# Fitting a nanobody to a PRC-barrel domain

An aspartate sits on a helix beside a valine and two methionines, placing a negative charge against a greasy patch. This is our site on the target, a PRC-barrel domain-containing protein from Hyphomicrobiales.

Target sequence: MTAFTTKTFHVALLSAGLFAGTAFAQTAGLVDVDDSVMVPPFNVTVDDLDDMDVYDAAGTEIGEIEEVVGTDANTPTAFVVDFDGEGYGDEERVIGLENFAMDGARMTLSLDAAGVATMPMDD

Starting nanobody: QLQLVESGGGLVQAGGSLRLSCTASGSANAMGWFRQGPGKEREFVAVIFIRSGSTYYVDSVKGRFTISRDNAKNTLYLQMNSLKSEDTAVYYCAAWRKPSKRTFDYWGKGTRVTVSS

In silico complex, binder last:
């Protein structure tokens, strides 16, 4: 796989061909997923997930799910998480669904603060 | 303000059954049951998401407990079968009504369940 050209595709991107994205912003193709869409592997709807609290691996509340986004209105790929501050920053970050696990009504993020800091900001 | 009132707790022999009820004064996005056993932290038991109907249970109650809701009566139920002494706790009804500051920000006063051997 050729690296993206010198256009620096790797600036916080979620796109086909992965990594680190094209010269376009990595979040450029992401849209809000419709509220009624079921989100695997959690098997609840976008509406169920919106505003749900997010916890770290230690069980500390670190933020909330602000939006569910994806490649189109029916294809969820990531959460926009609004972090509380205190070690994780207070920015909104776009984090792929593979980094989360749902245990009952609790959503847990597997990334630590350093990992979160590498994720694209949603702004 | 959402009000939650539990009922149905009591003393039951191990292996027995009990149904808890929780009447809500209004709508919620999710409703659930939590419990606090002697000397323990409050723990999740079960949740139902109202619009989707999706349910989740803590592993220790799967297959024994069933959460359900009567939409017409705004009433949440917990059917508890094959009860064990470990199920002895105060059971709390809880609700999430968006946009709450926390996922479960509304709580009932609790109903006591005692499982004797």
């Amino acid at each position: 796989m050729t690296a993206f050209t010198t256009k620096t595709f790797h600036v916080a991107l979620l796109s086909a061909g992965l990594f680190a994205g094209t010269a376009f912003a990595q979040t450029a193709g992401l849209v809000d997923v419709d509220d009624s869409v079921m989100v695997p592997p959690f098997n609840v709807t976008v509406d169920d997930l919106d505003d749900m609290d997010v916890y770290d691996a230690a069980g500390t509340e670190i933020g909330e799910i602000e939006e569910v986004v994806g490649t189109d209105a029916n294809t969820p790929t990531a959460f926009v998480v609004d972090f509380d501050g205190e070690g994780y920053g207070d920015e909104e970050r776009v984090i792929g669904l593979e980094n989360f696990a749902m245990d009952g009504a609790r959503m847990t993020l597997s990334l630590d603060a350093a990992g979160v800091a590498t994720m694209p900001m949603d702004d | 303000q959402l009000q939650l009132v539990e009922s149905g707790g009591g003393l039951v022999q191990a292996g027995g059954s009990l149904r808890l009820s929780c009447t809500a004064s209004g709508s919620a996005n999710a409703m659930g049951w939590f419990r606090q056993g002697p000397g323990k932290e409050r723990e999740f038991v079960a949740v139902i998401f109202i619009r989707s109907g999706s349910t989740y249970y803590v592993d220790s109650v799967k297959g024994r407990f069933t959460i359900s809701r009567d939409n017409a009566k705004n009433t949440l139920y917990l059917q508890m079968n094959s009860l064990k002494s470990e199920d002895t706790a105060v059971y709390y009804c809880a609700a999430w009504r968006k946009p709450s500051k926390r996922t479960f920000d509304y709580w009932g006063k609790g109903t006591r369940v005692t499982v004797s051997s």

All structures and outcomes here come from computational prediction, and none has been checked by experiment. Residues are numbered sequentially along each chain, not by an antibody scheme. Each variant edits the parent sequence, meaning the best binder so far.

## The charged edges

The first variant combines R51->K and D105->E. Binder R51 forms a salt bridge with target D47, while binder D105 has no steady partner. Introducing the pair greatly raises predicted affinity, and both edits carry forward.

The binder shifts: K51 only grazes target D47, E105 pairs with target R106, and the binder's framework gains contacts at target D103 and G104. Glutamate's extra reach may help, but neither edit is tested alone.

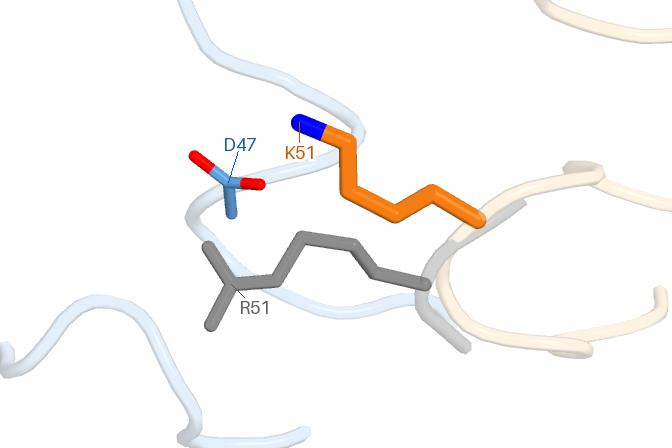
R51->K beside target D47, with the old side chain gray, the new one orange and target residues blue. The close-ups each come from a single predicted structure, whose polar contacts are dashed; a bond that most other predictions lack is treated as absent in the text.

## CDR2 and the hydrophobic patch

Next come F49->N and S54->G, around the binder's second recognition loop, CDR2. F49 rests against target V44, D48, M52, M102 and A105, while S54 touches target V44 and hydrogen-bonds to D48. These edits sharply weaken modelled binding. No reliable pose emerges, plausibly because both hydrophobic cover and a hydrogen bond are removed.

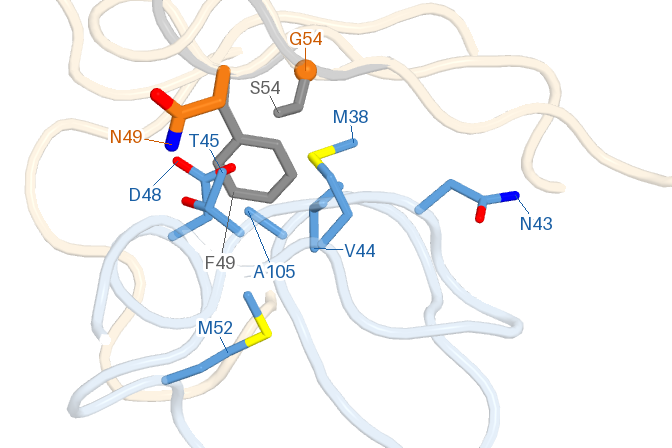
F49->N and S54->G, laid onto the parent's pose, near target V44, D48 and M52.

The binder is altered by T55->F, Y56->K and W96->A. T55 skims target residues 42–44, Y56 lies against target F42 and M102, and W96 covers target G104 and A105. Its predicted grip loosens greatly. Placement is uncertain, and losing two aromatic side chains is a likely cause.

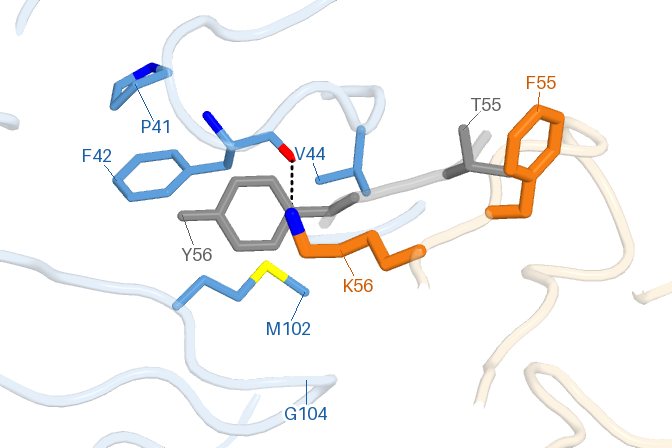
Y56->K and T55->F near target F42, V44 and M102.

F49->Y and Y56->M change the two binder rings that meet target M102. Introducing them lowers computed affinity steeply, leaving no dependable pose. Both look mild, but the patch may accept neither an added hydroxyl nor a flexible chain replacing a ring.

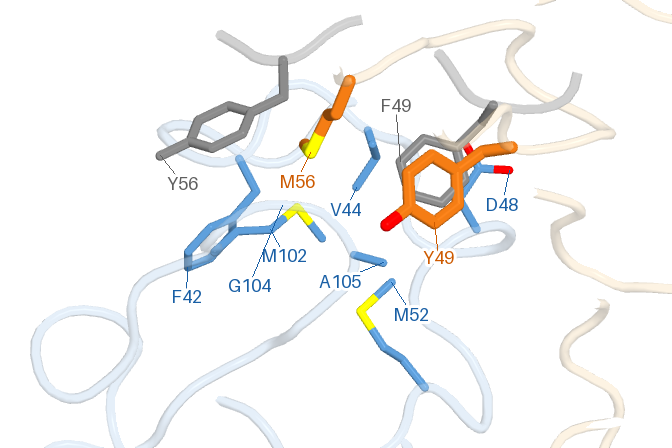
F49->Y and Y56->M near target F42, M52 and M102.

## Around the target's aspartates

S52->T and T103->V replace residues that hydrogen-bond to target D48 and D53, respectively. Together they greatly weaken predicted binding.

The pose shifts, with T52 meeting target M38 and V44 and bonding to the backbone of N43, while V103 merely brushes target A105. Valine has no hydroxyl to offer, and the new contacts apparently cannot repay the lost aspartate bonds and framework packing.

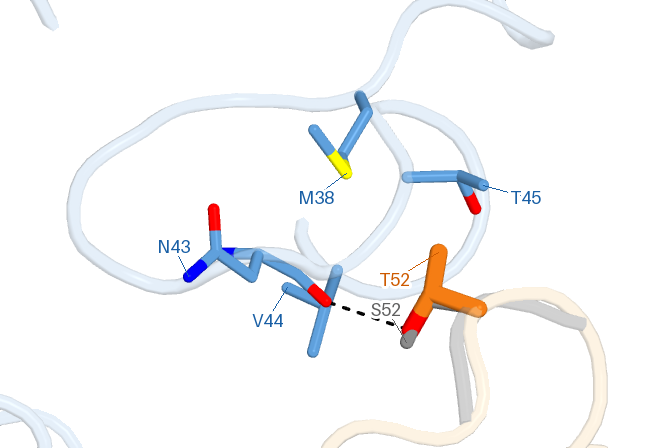
S52->T near target M38, N43 and V44, with the old binder laid onto the new pose.

The binder takes S52->R and S54->R, replacing both serines that bond to target D48. Its modelled grip becomes far looser, with no trustworthy pose. Arginine complements aspartate's charge but is probably too bulky here.

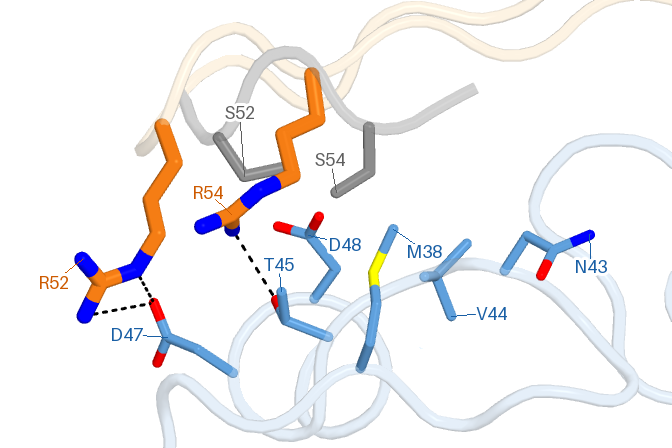
S54->R and S52->R near target V44, D47 and D48.

Another variant combines F49->D, T55->W and K98->L. F49 occupies the hydrophobic patch, T55 skims its edge, and K98 touches target D51 and bonds to its backbone. Introducing these edits sharply lowers expected affinity. The binder cannot be placed reliably; one suspect is its new aspartate, which would face target D48.

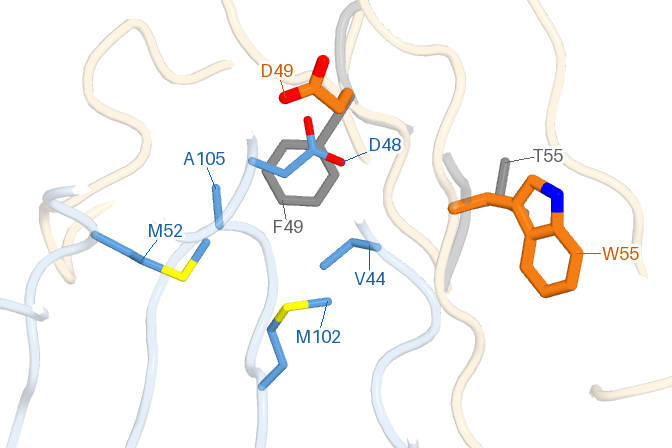
F49->D and T55->W, laid onto the parent's pose, near target D48, M52 and M102.

## Between CDR2 and CDR3

Y56->V and E105->D alter the ring against target F42 and M102, and the salt bridge to target R106. The pair weakens predicted binding. D105 keeps that bridge, but V56 hardly reaches its neighbours and some framework contacts disappear, suggesting that lost packing is the cost.

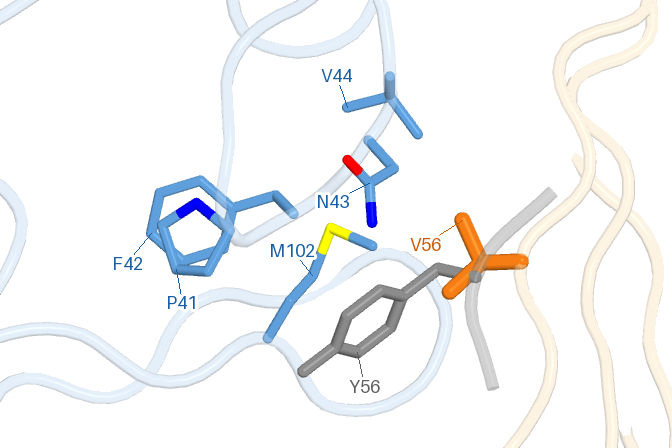
Y56->V near target F42, V44 and M102.

The binder's CDR3 loop is altered by S100->K, F104->D and E105->D. Of the old residues, only E105 has a steady partner, target R106. The computed grip tightens, and all three edits enter the parent sequence.

D105 both pairs with and lies against target R106, while K100 and D104 make no lasting contact. Binder R102 gains a salt bridge to target E61, and binder T103 a backbone hydrogen bond to target D53. The benefit may therefore come indirectly, through how the loop sits.

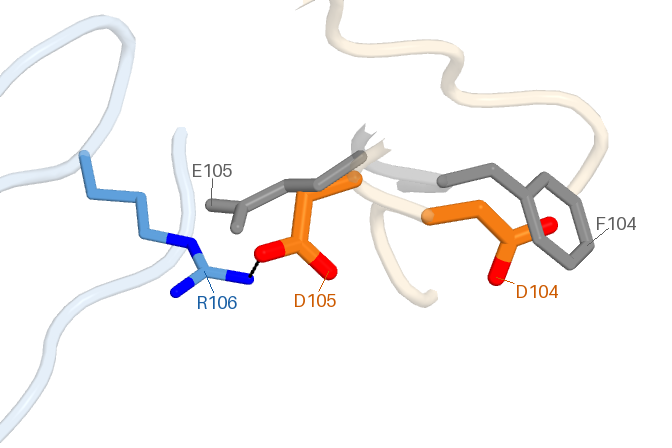
E105->D and F104->D with target R106.

Y56->E and T103->R replace the ring on target F42 and M102 and the threonine bonded to target D53. Introducing them greatly lowers predicted affinity, and no convincing pose remains. Glutamate probably suits the hydrophobic surface poorly, and arginine may not reproduce threonine's close-range bond.

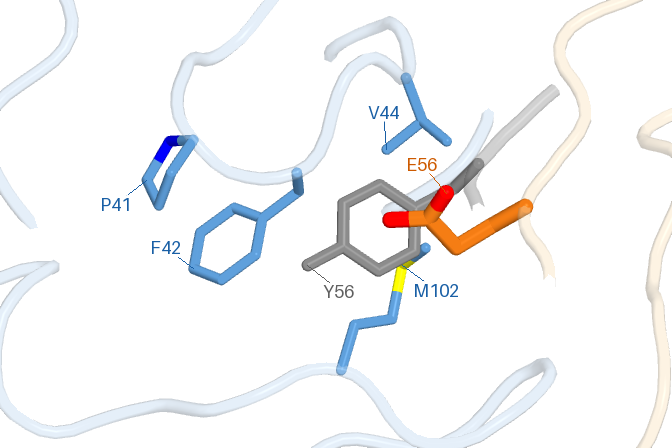
Y56->E near target F42, V44 and M102.

S52->V and S54->K remove the two hydroxyls directed at target D48. These edits severely weaken modelled binding. The pose is unresolved, consistent with a need for small hydrogen-bond donors here.

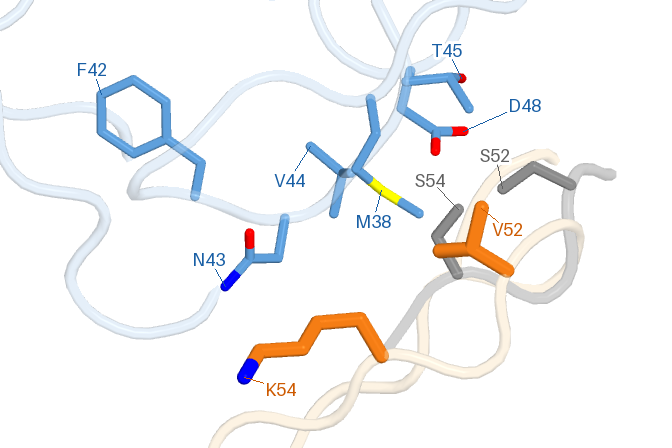
S54->K and S52->V near target V44, T45 and D48.

The binder receives R102->S and D105->S. R102 forms salt bridges with target E61 and D84, and D105 with target R106. Its predicted grip stays about the same, and the parent sequence is kept. S102 has no steady partner and S105 only grazes target R106, so these bridges may add little, perhaps because water competes for the charges.

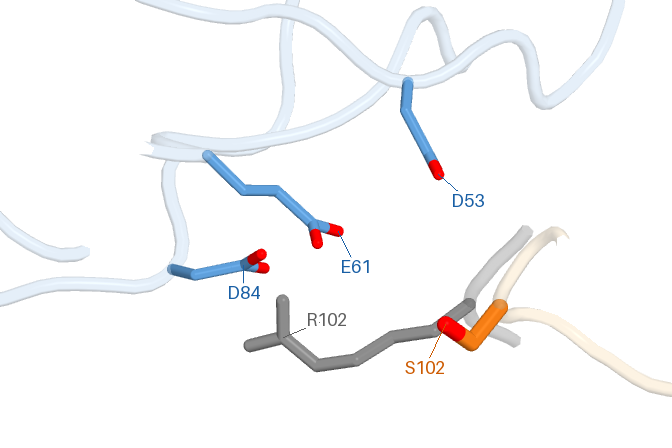
R102->S with target D53, E61 and D84.

## The glycine–alanine loop and its neighbours

K51->R and W96->M come next. K51 now forms a salt bridge with target D47, and W96 covers target G104 and A105. Introducing the pair lowers computed affinity steeply.

R51 scarcely touches target D47, M96 reaches only target A105, and binder F34 loses its hold on that loop. Glycine leaves backbone exposed, which a broad, flat ring may cover better than methionine.

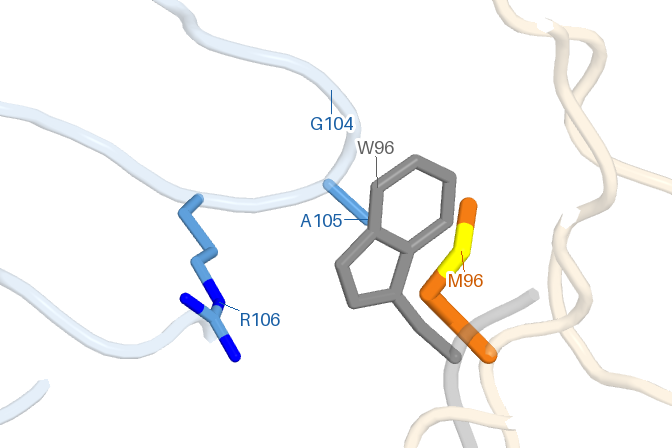
W96->M near target G104, A105 and R106.

S54->L and W96->H change a serine bonded to target D48 and the ring over target G104 and A105. They greatly weaken predicted binding. With no reliable pose to inspect, the missing hydroxyl and the smaller ring are both plausible causes.

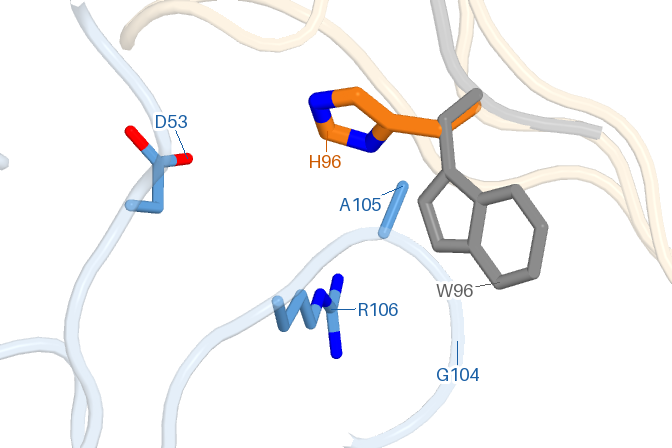
W96->H, laid onto the parent's pose, near target G104 and A105.

The binder is altered by T55->E, W96->H and R102->N. T55 skims target residues 42–44, W96 covers the glycine–alanine loop, and R102 pairs with target E61 and D84. Its modelled grip loosens.

H96 retains target A105 but not G104, E55 brushes target N43, and N102 finds no partner. Reduced loop coverage may again matter, although histidine here still permits a defined pose.

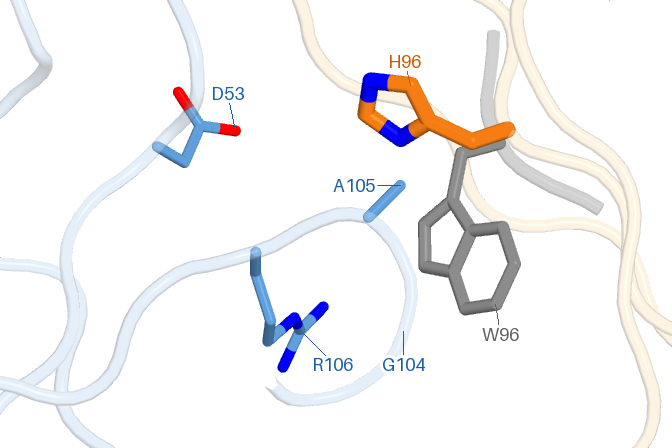
W96->H near target D53, G104, A105 and R106.

F49->I, S54->Q and W96->Y change the residues on the target's hydrophobic patch, D48 and glycine–alanine loop, respectively. Introducing them sharply lowers expected affinity and leaves the placement in doubt. Each edit keeps its broad chemical class, which suggests that shape matters too.

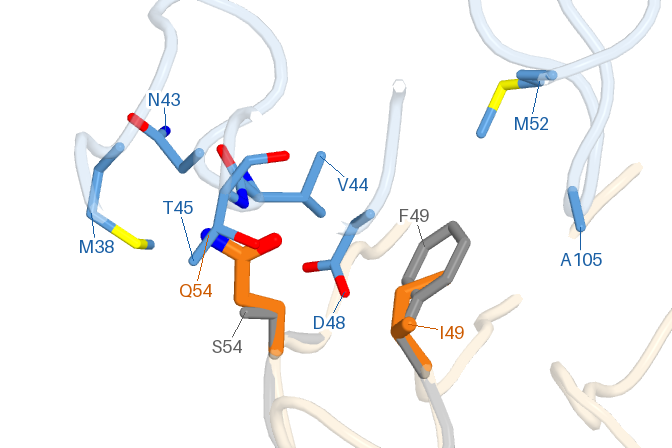
F49->I and S54->Q, laid onto the parent's pose, near target V44, D48 and M52.

## The acidic stretch and target R106

The next pair is S52->N and K98->N. S52 bonds to target D48, while K98 holds the backbone of target D51 and forms salt bridges with D53 and E64. These edits greatly weaken predicted binding.

N52 still bonds to target D48 and adds T45, but N98 has no steady contact, and binder T103 lets go of target D53. That points toward the lysine's loss, though the edits are not separated.

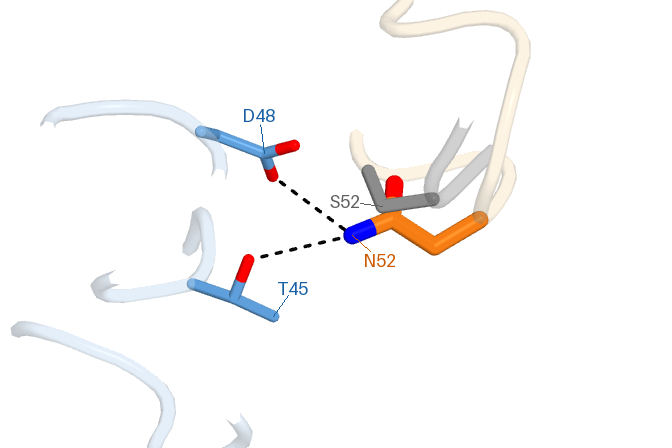
S52->N with target T45 and D48.

The binder is altered by D104->E and D105->E. D104 has no steady partner, while D105 rests against target R106 in a salt bridge. Its computed grip tightens, and both edits are kept.

E105 preserves the bridge and E104 remains free, while binder R102 loses its bridge to target E61 and binder T103 its backbone bond to target D53. The contacts do not explain this gain.

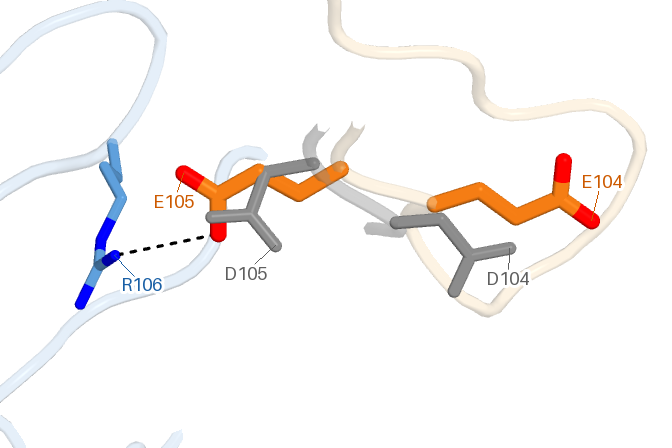
D105->E and D104->E with target R106.

## The whole interface

That last variant is the best overall, with predicted binding far better than at the start and a confidently modelled interface. Its net edits are R51->K, S100->K, F104->E and D105->E.

Final sequence: QLQLVESGGGLVQAGGSLRLSCTASGSANAMGWFRQGPGKEREFVAVIFIKSGSTYYVDSVKGRFTISRDNAKNTLYLQMNSLKSEDTAVYYCAAWRKPKKRTEEYWGKGTRVTVSS

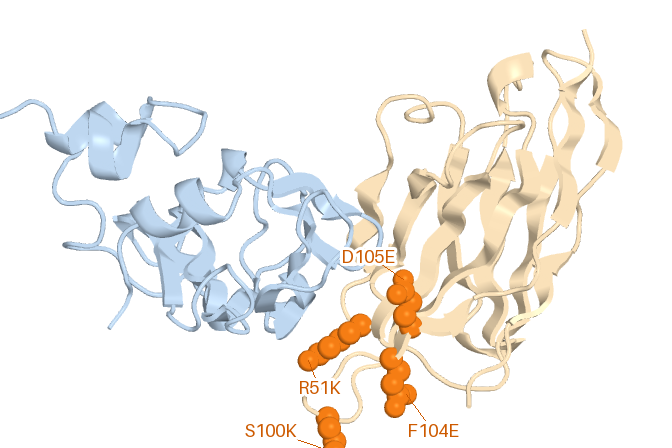
The final complex, with the target pale blue, the binder pale orange and side chains that differ from the start as orange spheres.

## What this target wants

The predictions favor an aromatic core: binder F49 on the patch around target V44, M52 and M102, binder Y56 against target F42 and M102, and binder W96 over target G104 and A105. The binder's F34, F44 and V47 add packing on that same loop.

Around this core, they favor small hydroxyl side chains, with binder S52 and S54 at target D48 and binder T103 at target D53. They also favor lysine at binder positions 51 and 98, facing the target's acids. The best design sets glutamate at 105 opposite target R106, although that bridge and those of binder R102 can be lost together with little predicted change.

The edits to avoid are replacing the core rings, even with similar residues, enlarging the serines, and removing the charge at binder 98. Since every variant combines edits, these preferences are inferences. Each predicted gain leaves the core intact and adjusts the charged residues around it.